A binder for this site had to accommodate greasy and charged chemistry side by side. The target, an Actinomyces bacteriocin-protection protein of the YdeI/OmpD-associated family, offered a largely helical surface where aromatic rings lay among glutamates, arginines and lysines. Nothing here was made or tested; every structure and binding effect was computed.

Target sequence: MSNEQTGIPAELAEALSGNETAEKIFAALPSSHQNEYLRWIGEAKRAETRQRRAAKAVEMLVDKHG

Starting antibody Fv: VH: QVQLVQSGAEVKKPGSSVKVSCKASGGRFSNFRISWVRQAPGQGLEWMGWIIPFMGLTNYAQKFQGRVIITADESSNTAYMELNSLKSEDTAVYYCAKILSEYYDGGRSYSHRALDIWGQGTMVTVSS VL: DIVLTQTPLSLPVSLGDQASISCRSSQSLLFNDRYNFLHWYLQKPGQSPKLLIYKGSNRFSGVPDRFSGSGSGTDFTLKISRVEAEDLGVYFCSQNFQDDELTFGAGTKLELK

Here is the predicted structure of the unmutated complex.
Amino acid sequence: MSNEQTGIPAELAEALSGNETAEKIFAALPSSHQNEYLRWIGEAKRAETRQRRAAKAVEMLVDKHG
Amino acid sequence: QVQLVQSGAEVKKPGSSVKVSCKASGGRFSNFRISWVRQAPGQGLEWMGWIIPFMGLTNYAQKFQGRVIITADESSNTAYMELNSLKSEDTAVYYCAKILSEYYDGGRSYSHRALDIWGQGTMVTVSS
Amino acid sequence: DIVLTQTPLSLPVSLGDQASISCRSSQSLLFNDRYNFLHWYLQKPGQSPKLLIYKGSNRFSGVPDRFSGSGSGTDFTLKISRVEAEDLGVYFCSQNFQDDELTFGAGTKLELK
Repeated sequence: MSNEQTGIPAELAEALSGNETAEKIFAALPSSHQNEYLRWIGEAKRAETRQRRAAKAVEMLVDKHG
Repeated sequence: QVQLVQSGAEVKKPGSSVKVSCKASGGRFSNFRISWVRQAPGQGLEWMGWIIPFMGLTNYAQKFQGRVIITADESSNTAYMELNSLKSEDTAVYYCAKILSEYYDGGRSYSHRALDIWGQGTMVTVSS
Repeated sequence: DIVLTQTPLSLPVSLGDQASISCRSSQSLLFNDRYNFLHWYLQKPGQSPKLLIYKGSNRFSGVPDRFSGSGSGTDFTLKISRVEAEDLGVYFCSQNFQDDELTFGAGTKLELK
């Protein structure tokens, strides 16, 4: 239980909650693909950068899988 | 063993474009992050941008924004860097390099952006 | 906007000497009071750069223990305890503290007297 997938950045969680299509697409991705989005967004040191990356991620999810 | 092999030297005229390839082997290309760095003769290293091939996601240095296009083709394990509107000061050796794997700390992984594997370099000469 | 200033620009040595190369950053590279986003490379004549040290003090795989990195925040040092001929070349520091920025220092040429 100490190994929950806690790497979901708040900024991504917010962006996904605002886009039901992107949220469903993200949830259906293989864990390796999900982890690349989480890693890219979460590795940013500043919240402004994480917010921008989260918004871009939502756009990309819909674009690649919509 | 991860290797990056670049396309051969090119001679270009001012105003034209160049596209350098960087073929990866010995690893899972979709997991790589590839950076492009150039070095003018007798000068230091200058970062141009990077790509996450799996996502097709790029980030460019401000100096090159609008002139550089970095792409990747997962089917051929190849990254590309295209530089447009060439000038004589673009004469340089162009390198691709792999970004070192991240480490995990406090529920967040960090990217080092350290460049652990480098291609052999591609000389691009811009002259009339 | 982060500028890395290396000193000296040229460092003449004899084989067996200790060498010390400085990299000074215009802003702190220390994140979370623990991680310095400063790296060191060696470029031997006619070759691609090679990673030596990452995060200020971590030797990359295969790098001899005569190389050590130290410092924190704005002031960093690369030391070579006993210079060998294969150590000659240009040393670059680099930083990636800014999320979307990566820059290099101008380089320090380690060369024989």

Numbering runs sequentially along each chain. Binder residues are marked heavy or light, and unmarked residues are the target's. Each step changed the template, the best design up to that point, and was judged against it.

## Step 1: Heavy 109

The binder received aspartate in place of heavy Ser109, a CDR-H3 residue that grazed Gly42 and Glu43. What followed for predicted binding was no net effect, and the template stayed. The aspartate found no lasting partner, which probably left its charge idle, although heavy Tyr104 came to rest against Arg39 and Gly42.

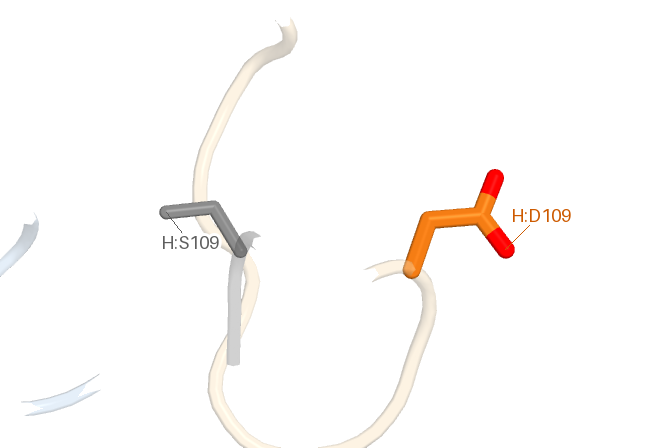
Aspartate (orange) in place of heavy Ser109 (gray), with the old binder overlaid on the new pose and no target residue, blue in other close-ups, near enough to draw. These views use one predicted model apiece and draw its polar contacts as dashes; a bond that most other predictions lack is treated as absent in the text.

## Step 2: Heavy 52

Next came alanine in place of heavy Ile52, which leaned on Trp40 from CDR-H2. In the prediction this was likely a wash, and it was not kept. Alanine lost the ring, while heavy Arg108 gained contact with Arg50. The isoleucine seemed dispensable, perhaps because its neighbors also covered Trp40.

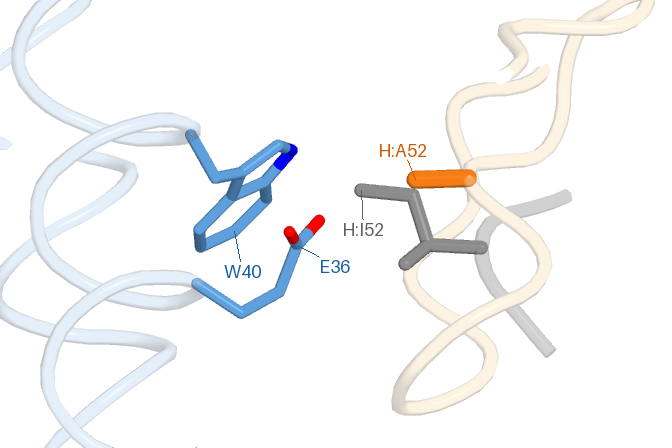
Alanine in place of heavy Ile52, with Glu36 and Trp40.

## Step 3: Heavy 54 and 57, light 99

This step put lysine in place of both heavy Phe54 and heavy Leu57, and valine in place of light Asp99. The phenylalanine had lain against His33, Glu36 and Tyr37, and the leucine against Trp40, Lys56 and Met60. The aspartate, in CDR-L3, had formed a salt bridge with Lys45 and hydrogen bonds to Thr49 and the backbone of Lys45 and Arg46.

Due to these changes, the modelled interaction was undermined, and the template stood. The variant could not be placed reliably. Adding charge to a greasy patch and removing it from a polar loop were both plausible causes.

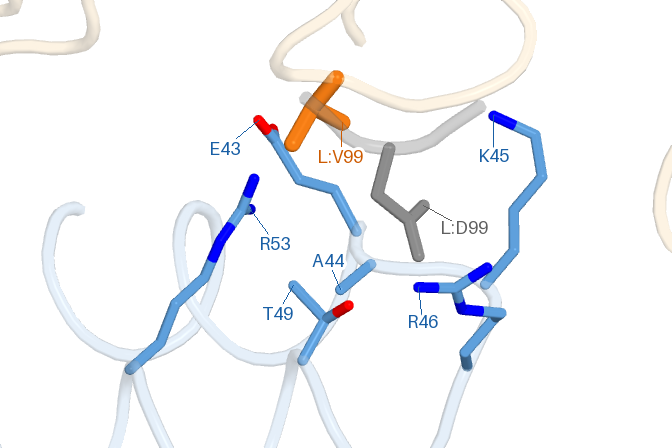
Valine in place of light Asp99, overlaid on the earlier pose near Ala44, Lys45, Arg46 and Thr49.

## Step 4: Heavy 107

Serine went in place of heavy Gly107, which only brushed Gly7. The substitution was neutral with respect to predicted affinity and was left behind. The serine held no contact, suggesting a peripheral position. Elsewhere, heavy Tyr104 reached Leu38 and Arg39, and light Asp99 lost its hydrogen bond to Thr49.

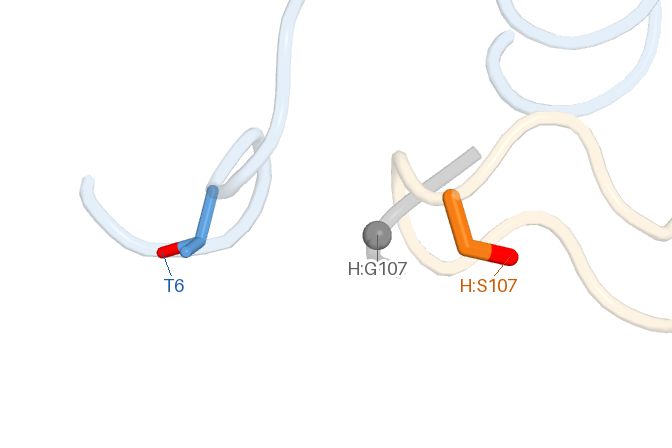
Serine in place of heavy Gly107, with Thr6.

## Step 5: Light 99

The sole change was lysine in place of light Asp99, the partner of the Lys45 loop. It seemed from the model that this variant bound less strongly than the template, so it was dropped. No trustworthy pose emerged. A carboxylate can accept hydrogen bonds from backbone amides and offset nearby positive charge; lysine can do neither, which probably explained the loss.

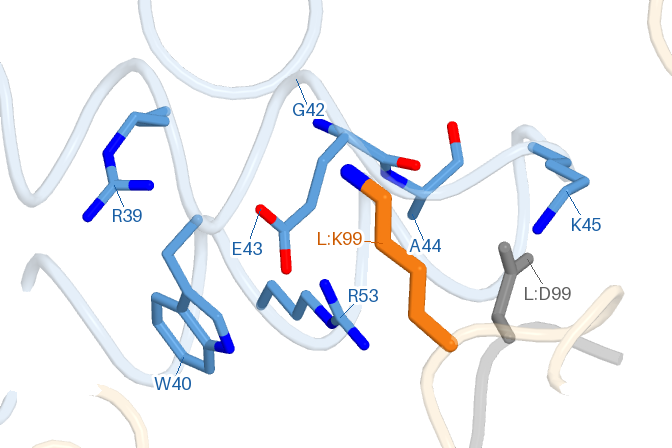
Lysine in place of light Asp99, overlaid on the earlier pose near Glu43, Ala44, Lys45 and Arg53.

## Step 6: Heavy 54

Leucine was tried in place of heavy Phe54, whose ring met His33, Glu36 and Tyr37 while its backbone bonded to Lys64. The predicted binding outlook was positive, and the variant became the template.

Leucine settled against Ser32, His33 and Glu36, and heavy Ile52 and heavy Met55 also reached Glu36. The smaller side chain may have let CDR-H2 sit more snugly on the helix. The gain came even though light Asp99 lost its hydrogen bonds to Arg46 and Thr49.

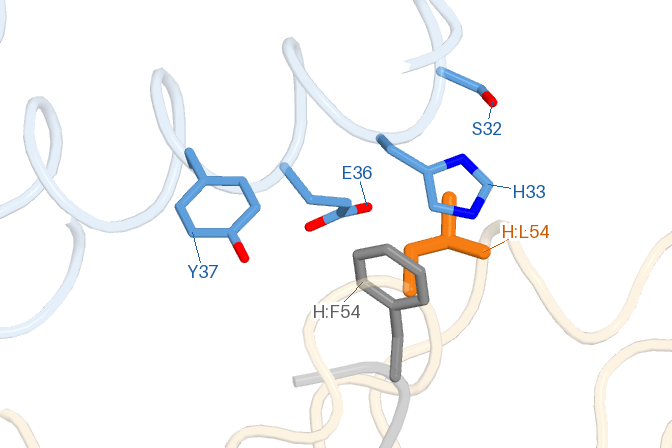
Leucine in place of heavy Phe54, with Ser32, His33, Glu36 and Tyr37.

## Step 7: Heavy 33, 55 and 108

The binder took tyrosine in place of both heavy Arg33 and heavy Arg108, and leucine in place of heavy Met55. Heavy Arg33 had paired with Glu36 and Glu43, and heavy Arg108 had bonded to the Gly42 backbone near Arg50. The methionine had touched Glu36, Tyr37 and Trp40.

The computed result was no net effect on binding, and the template remained. In a shifted pose, heavy Tyr33 met Arg39 and Glu43, heavy Leu55 kept Glu36 and Tyr37, and heavy Tyr108 bonded to the backbone of Gly7 and Ile8. New contacts may have balanced the lost salt bridges.

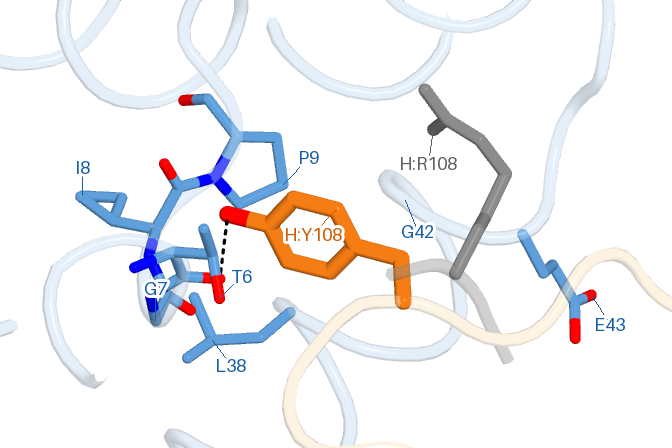
Tyrosine in place of heavy Arg108, with Gly7, Ile8, Pro9 and Gly42.

## Step 8: Heavy 55 and 108, light 97

Isoleucine went in place of heavy Met55, histidine in place of heavy Arg108, and lysine in place of light Phe97. The old residues had touched the helix around Tyr37, Gly42 and Lys45, respectively. By prediction the combination was likely a setback, and it was discarded.

The pose moved. Isoleucine still met the helix, but the histidine and lysine held nothing steadily. Salt bridges from heavy Arg113 to Glu43 and from light Asp99 to Lys45 disappeared, suggesting a loosened grip around the loop.

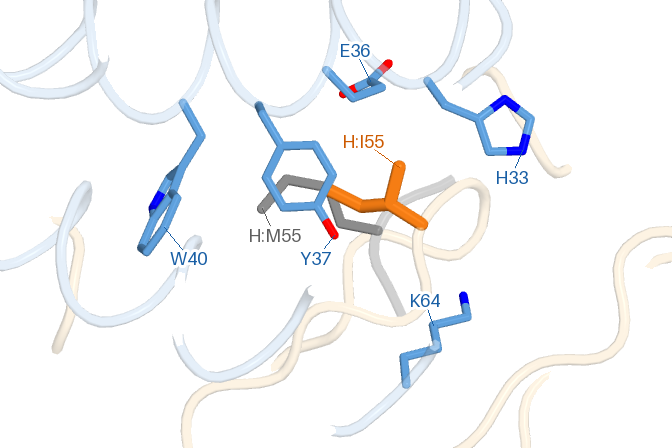
Isoleucine in place of heavy Met55, with His33, Glu36, Tyr37 and Trp40.

## Step 9: Heavy 108, light 37 and 99

Here serine stood in place of heavy Arg108, isoleucine in place of light Phe37, and tyrosine in place of light Asp99. The arginine had held Gly42, and both light residues had engaged Lys45. With these changes the predicted interaction was severely undermined, and the template was retained. The pose was too uncertain to interpret. Losing the aspartate was a reasonable suspect after step 5, though not isolated here.

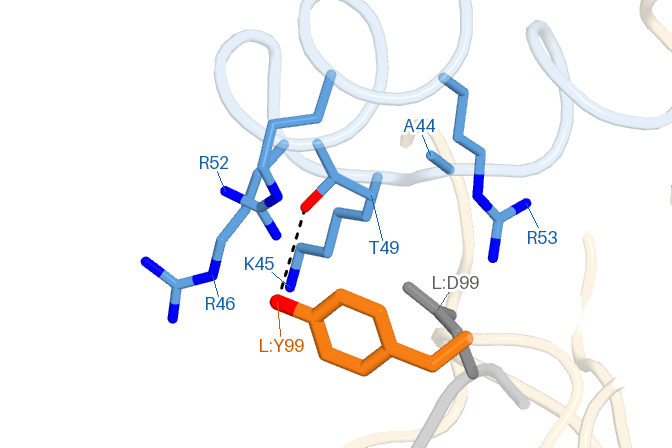
Tyrosine in place of light Asp99, with Lys45, Arg46, Thr49 and Arg53.

## Step 10: Light 37, 99 and 100

This step placed leucine in place of light Phe37, alanine in place of light Asp99, and proline in place of light Asp100. The first two had contacted Lys45, and the last had paired with Arg53. The substitutions sharply reduced predicted affinity and were rejected. Again no dependable pose was found. Stripping acids from opposite a basic surface probably hurt, and proline may have distorted CDR-L3.

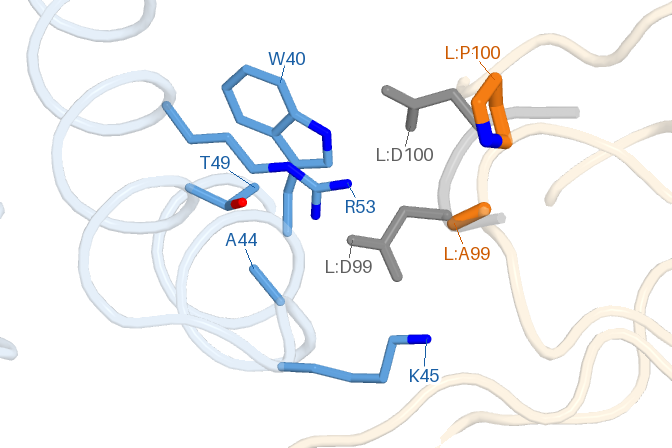
Alanine and proline in place of light Asp99 and light Asp100, with Ala44, Lys45, Thr49 and Arg53.

## Step 11: Heavy 55, 101 and 111

The changes were leucine in place of heavy Met55, arginine in place of heavy Ser101, and glycine in place of heavy Ser111. The methionine had covered Glu36, Tyr37 and Trp40; heavy Ser101 had no regular partner, and heavy Ser111 skimmed Glu43. The modelled variant seemed to bind more strongly than the template and replaced it.

Leucine lay against His33, Glu36 and Tyr37, heavy Trp50 reached Trp40, and light Asp99 recovered its bond to the Arg46 backbone. Glycine stayed marginal, and the arginine's position near like-charged Arg39 did not explain a gain. Better overall seating may have helped, but no single change could be credited.

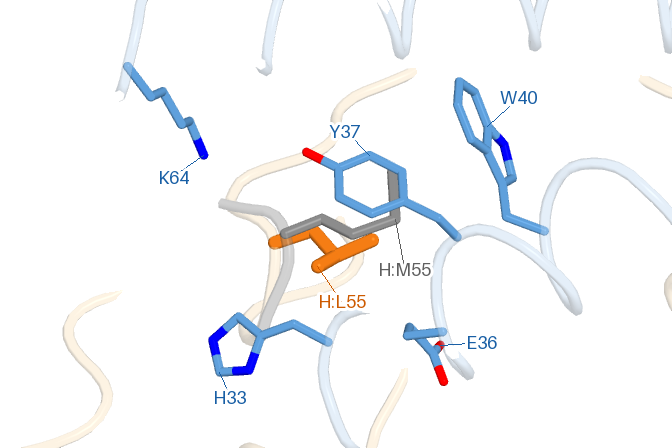
Leucine in place of heavy Met55, with His33, Glu36, Tyr37 and Trp40.

## Step 12: Heavy 33, 58 and 109

Tyrosine went in place of heavy Arg33, proline in place of heavy Thr58, and aspartate in place of heavy Ser109. The arginine had bridged Glu36 and Glu43 close to Arg39, the threonine had no stable contact, and the serine grazed Glu43. The computed outlook for binding was favorable, and this became the template.

Tyrosine hydrogen-bonded to Glu36, heavy Arg101 now paired with that glutamate, and the new aspartate paired with Arg39. Proline made no lasting contact, but neighboring heavy Asn59 bonded to Trp40. Light Asp99 lost its salt bridge. Since the same aspartate had been neutral in step 1, any benefit from it probably depended on its surroundings.

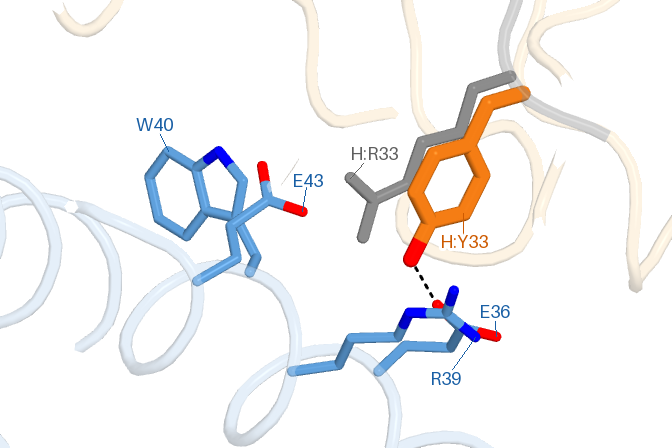
Tyrosine in place of heavy Arg33, with Glu36, Arg39, Trp40 and Glu43.

## Step 13: Heavy 57 and 110, light 31

The binder received isoleucine in place of heavy Leu57, lysine in place of heavy Tyr110, and glutamine in place of light Phe31. The leucine had touched Tyr37, Trp40 and Met60, and both aromatic residues had met Lys45, the tyrosine through its backbone. What followed for predicted binding was impairment, so the template stayed.

Each newcomer kept those contacts, leaving the cause unclear. However, hydrogen bonds from heavy Arg108 to Gly42 and from light Asn96 to Lys45 vanished, hinting at poorer seating on the loop.

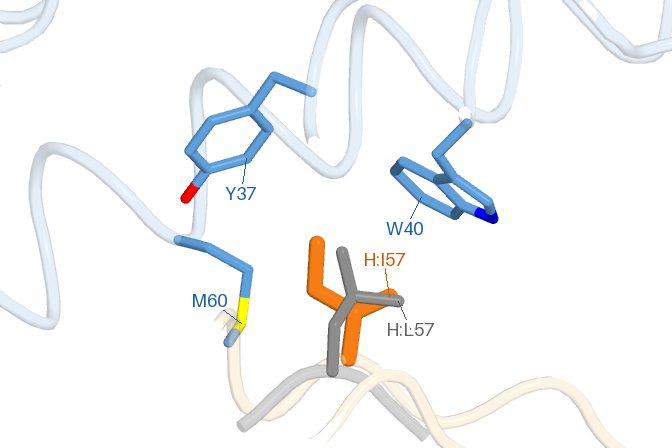
Isoleucine in place of heavy Leu57, with Tyr37, Trp40 and Met60.

## Step 14: Heavy 54 and 101, light 37

Next came tyrosine in place of heavy Leu54, serine in place of heavy Arg101, and glutamine in place of light Phe37. These had contacted Ser32 and His33, Glu36 and Arg39, and Lys45, respectively. The prediction marked a likely major setback, and the variant was set aside.

Tyrosine met His33 and Glu36, and glutamine still touched Lys45, but serine merely brushed Arg39. Heavy Tyr33 left Glu36 for Arg39 and Glu43, and heavy Trp50 lost Trp40. Unravelling the polar network around Glu36 may have contributed.

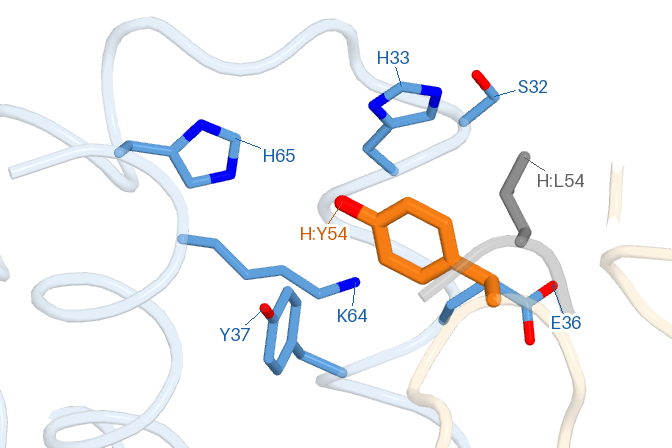
Tyrosine in place of heavy Leu54, with Ser32, His33, Glu36 and Lys64.

## Step 15: Heavy 54, 55 and 57

This step put lysine in place of heavy Leu54, isoleucine in place of heavy Leu55, and arginine in place of heavy Leu57. Together the leucines had covered the surface from Ser32 to Trp40, along with Met60. Owing to these changes, the modelled interaction was badly weakened, and the template held.

Lysine touched His33 and Glu36, and isoleucine reached Trp40 and Met60. Arginine abandoned the aromatic rings and lay beside like-charged Lys56, while heavy Trp50 and heavy Asn59 lost Trp40. As in step 3, positive charges seemed ill suited to this patch.

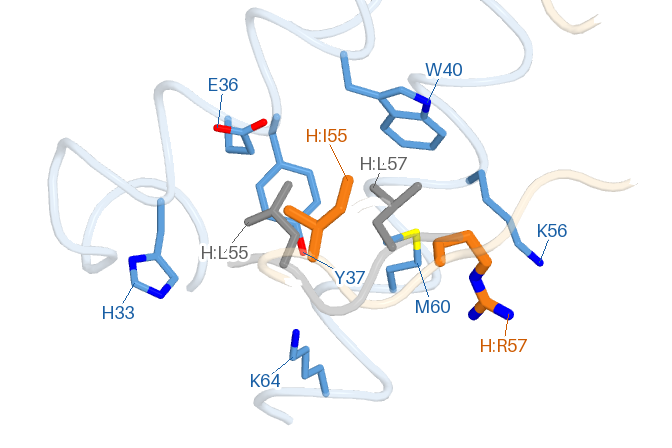
Isoleucine and arginine in place of heavy Leu55 and heavy Leu57, with Tyr37, Trp40, Lys56 and Met60.

## Step 16: Heavy 55, 56 and 101

Phenylalanine went in place of heavy Leu55, and aspartate in place of both heavy Gly56 and heavy Arg101. The leucine had met His33, Glu36 and Tyr37, the glycine had skirted Met60 and Lys64, and the arginine had paired with Glu36. The substitutions greatly reduced predicted affinity and were not adopted.

Phenylalanine reached Trp40 and Met60, but that position's backbone bond to Lys64 was gone. Heavy Asp56 found no partner, and heavy Asp101 paired with Arg39. As in step 14, heavy Tyr33 lost Glu36 and heavy Trp50 lost Trp40, so the new salt bridge apparently could not compensate.

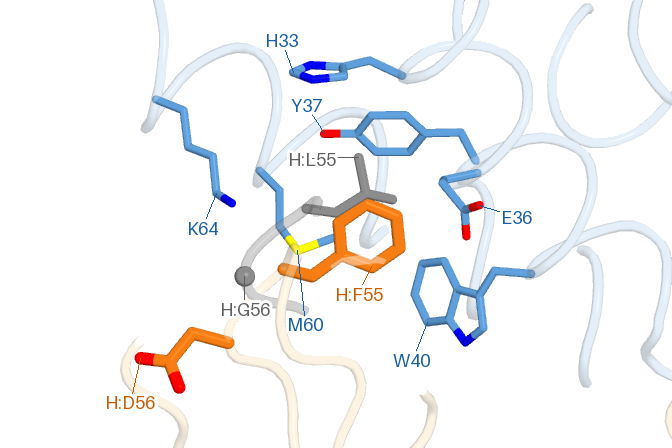
Phenylalanine and aspartate in place of heavy Leu55 and heavy Gly56, with Tyr37, Trp40, Met60 and Lys64.

## What the target wanted

The best design came from step 12 and carried the changes of steps 6, 11 and 12: heavy Tyr33, Leu54, Leu55, Pro58, Arg101, Asp109 and Gly111. It was predicted to bind far better than the start, with moderate confidence in its interface.

Final sequence: VH: QVQLVQSGAEVKKPGSSVKVSCKASGGRFSNFYISWVRQAPGQGLEWMGWIIPLLGLPNYAQKFQGRVIITADESSNTAYMELNSLKSEDTAVYYCAKILREYYDGGRDYGHRALDIWGQGTMVTVSS VL: DIVLTQTPLSLPVSLGDQASISCRSSQSLLFNDRYNFLHWYLQKPGQSPKLLIYKGSNRFSGVPDRFSGSGSGTDFTLKISRVEAEDLGVYFCSQNFQDDELTFGAGTKLELK

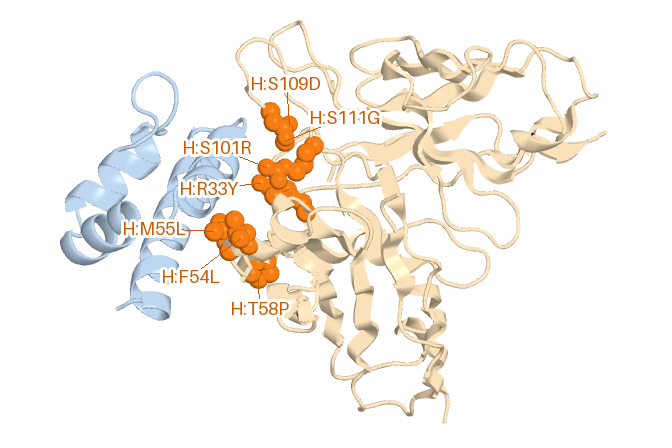
The final complex, with the target pale blue, the binder pale orange and the changed side chains as orange spheres.

Over His33, Tyr37, Trp40 and Met60, the predictions favored leucines at heavy 54, 55 and 57, with heavy Trp50 and heavy Asn59 beside Trp40. Along the charged stretch of helix they favored heavy Tyr33 and heavy Arg101 facing Glu36, heavy Asp109 facing Arg39, and heavy Arg113 facing Glu43. At the basic loop they favored light Asp99 bonding to the backbone, light Asp100 pairing with Arg52 and Arg53, and phenylalanines at light 31 and 37 against Lys45.

Only the leucine at heavy 54 and the aspartate at light 99 were supported by single changes; the other preferences rested on combinations or modelled contacts. The predictions argued against replacing light Asp99, putting positive charges on the greasy patch, trading the aromatic residues around Lys45 for polar ones, or removing heavy Arg101 once it had paired with Glu36.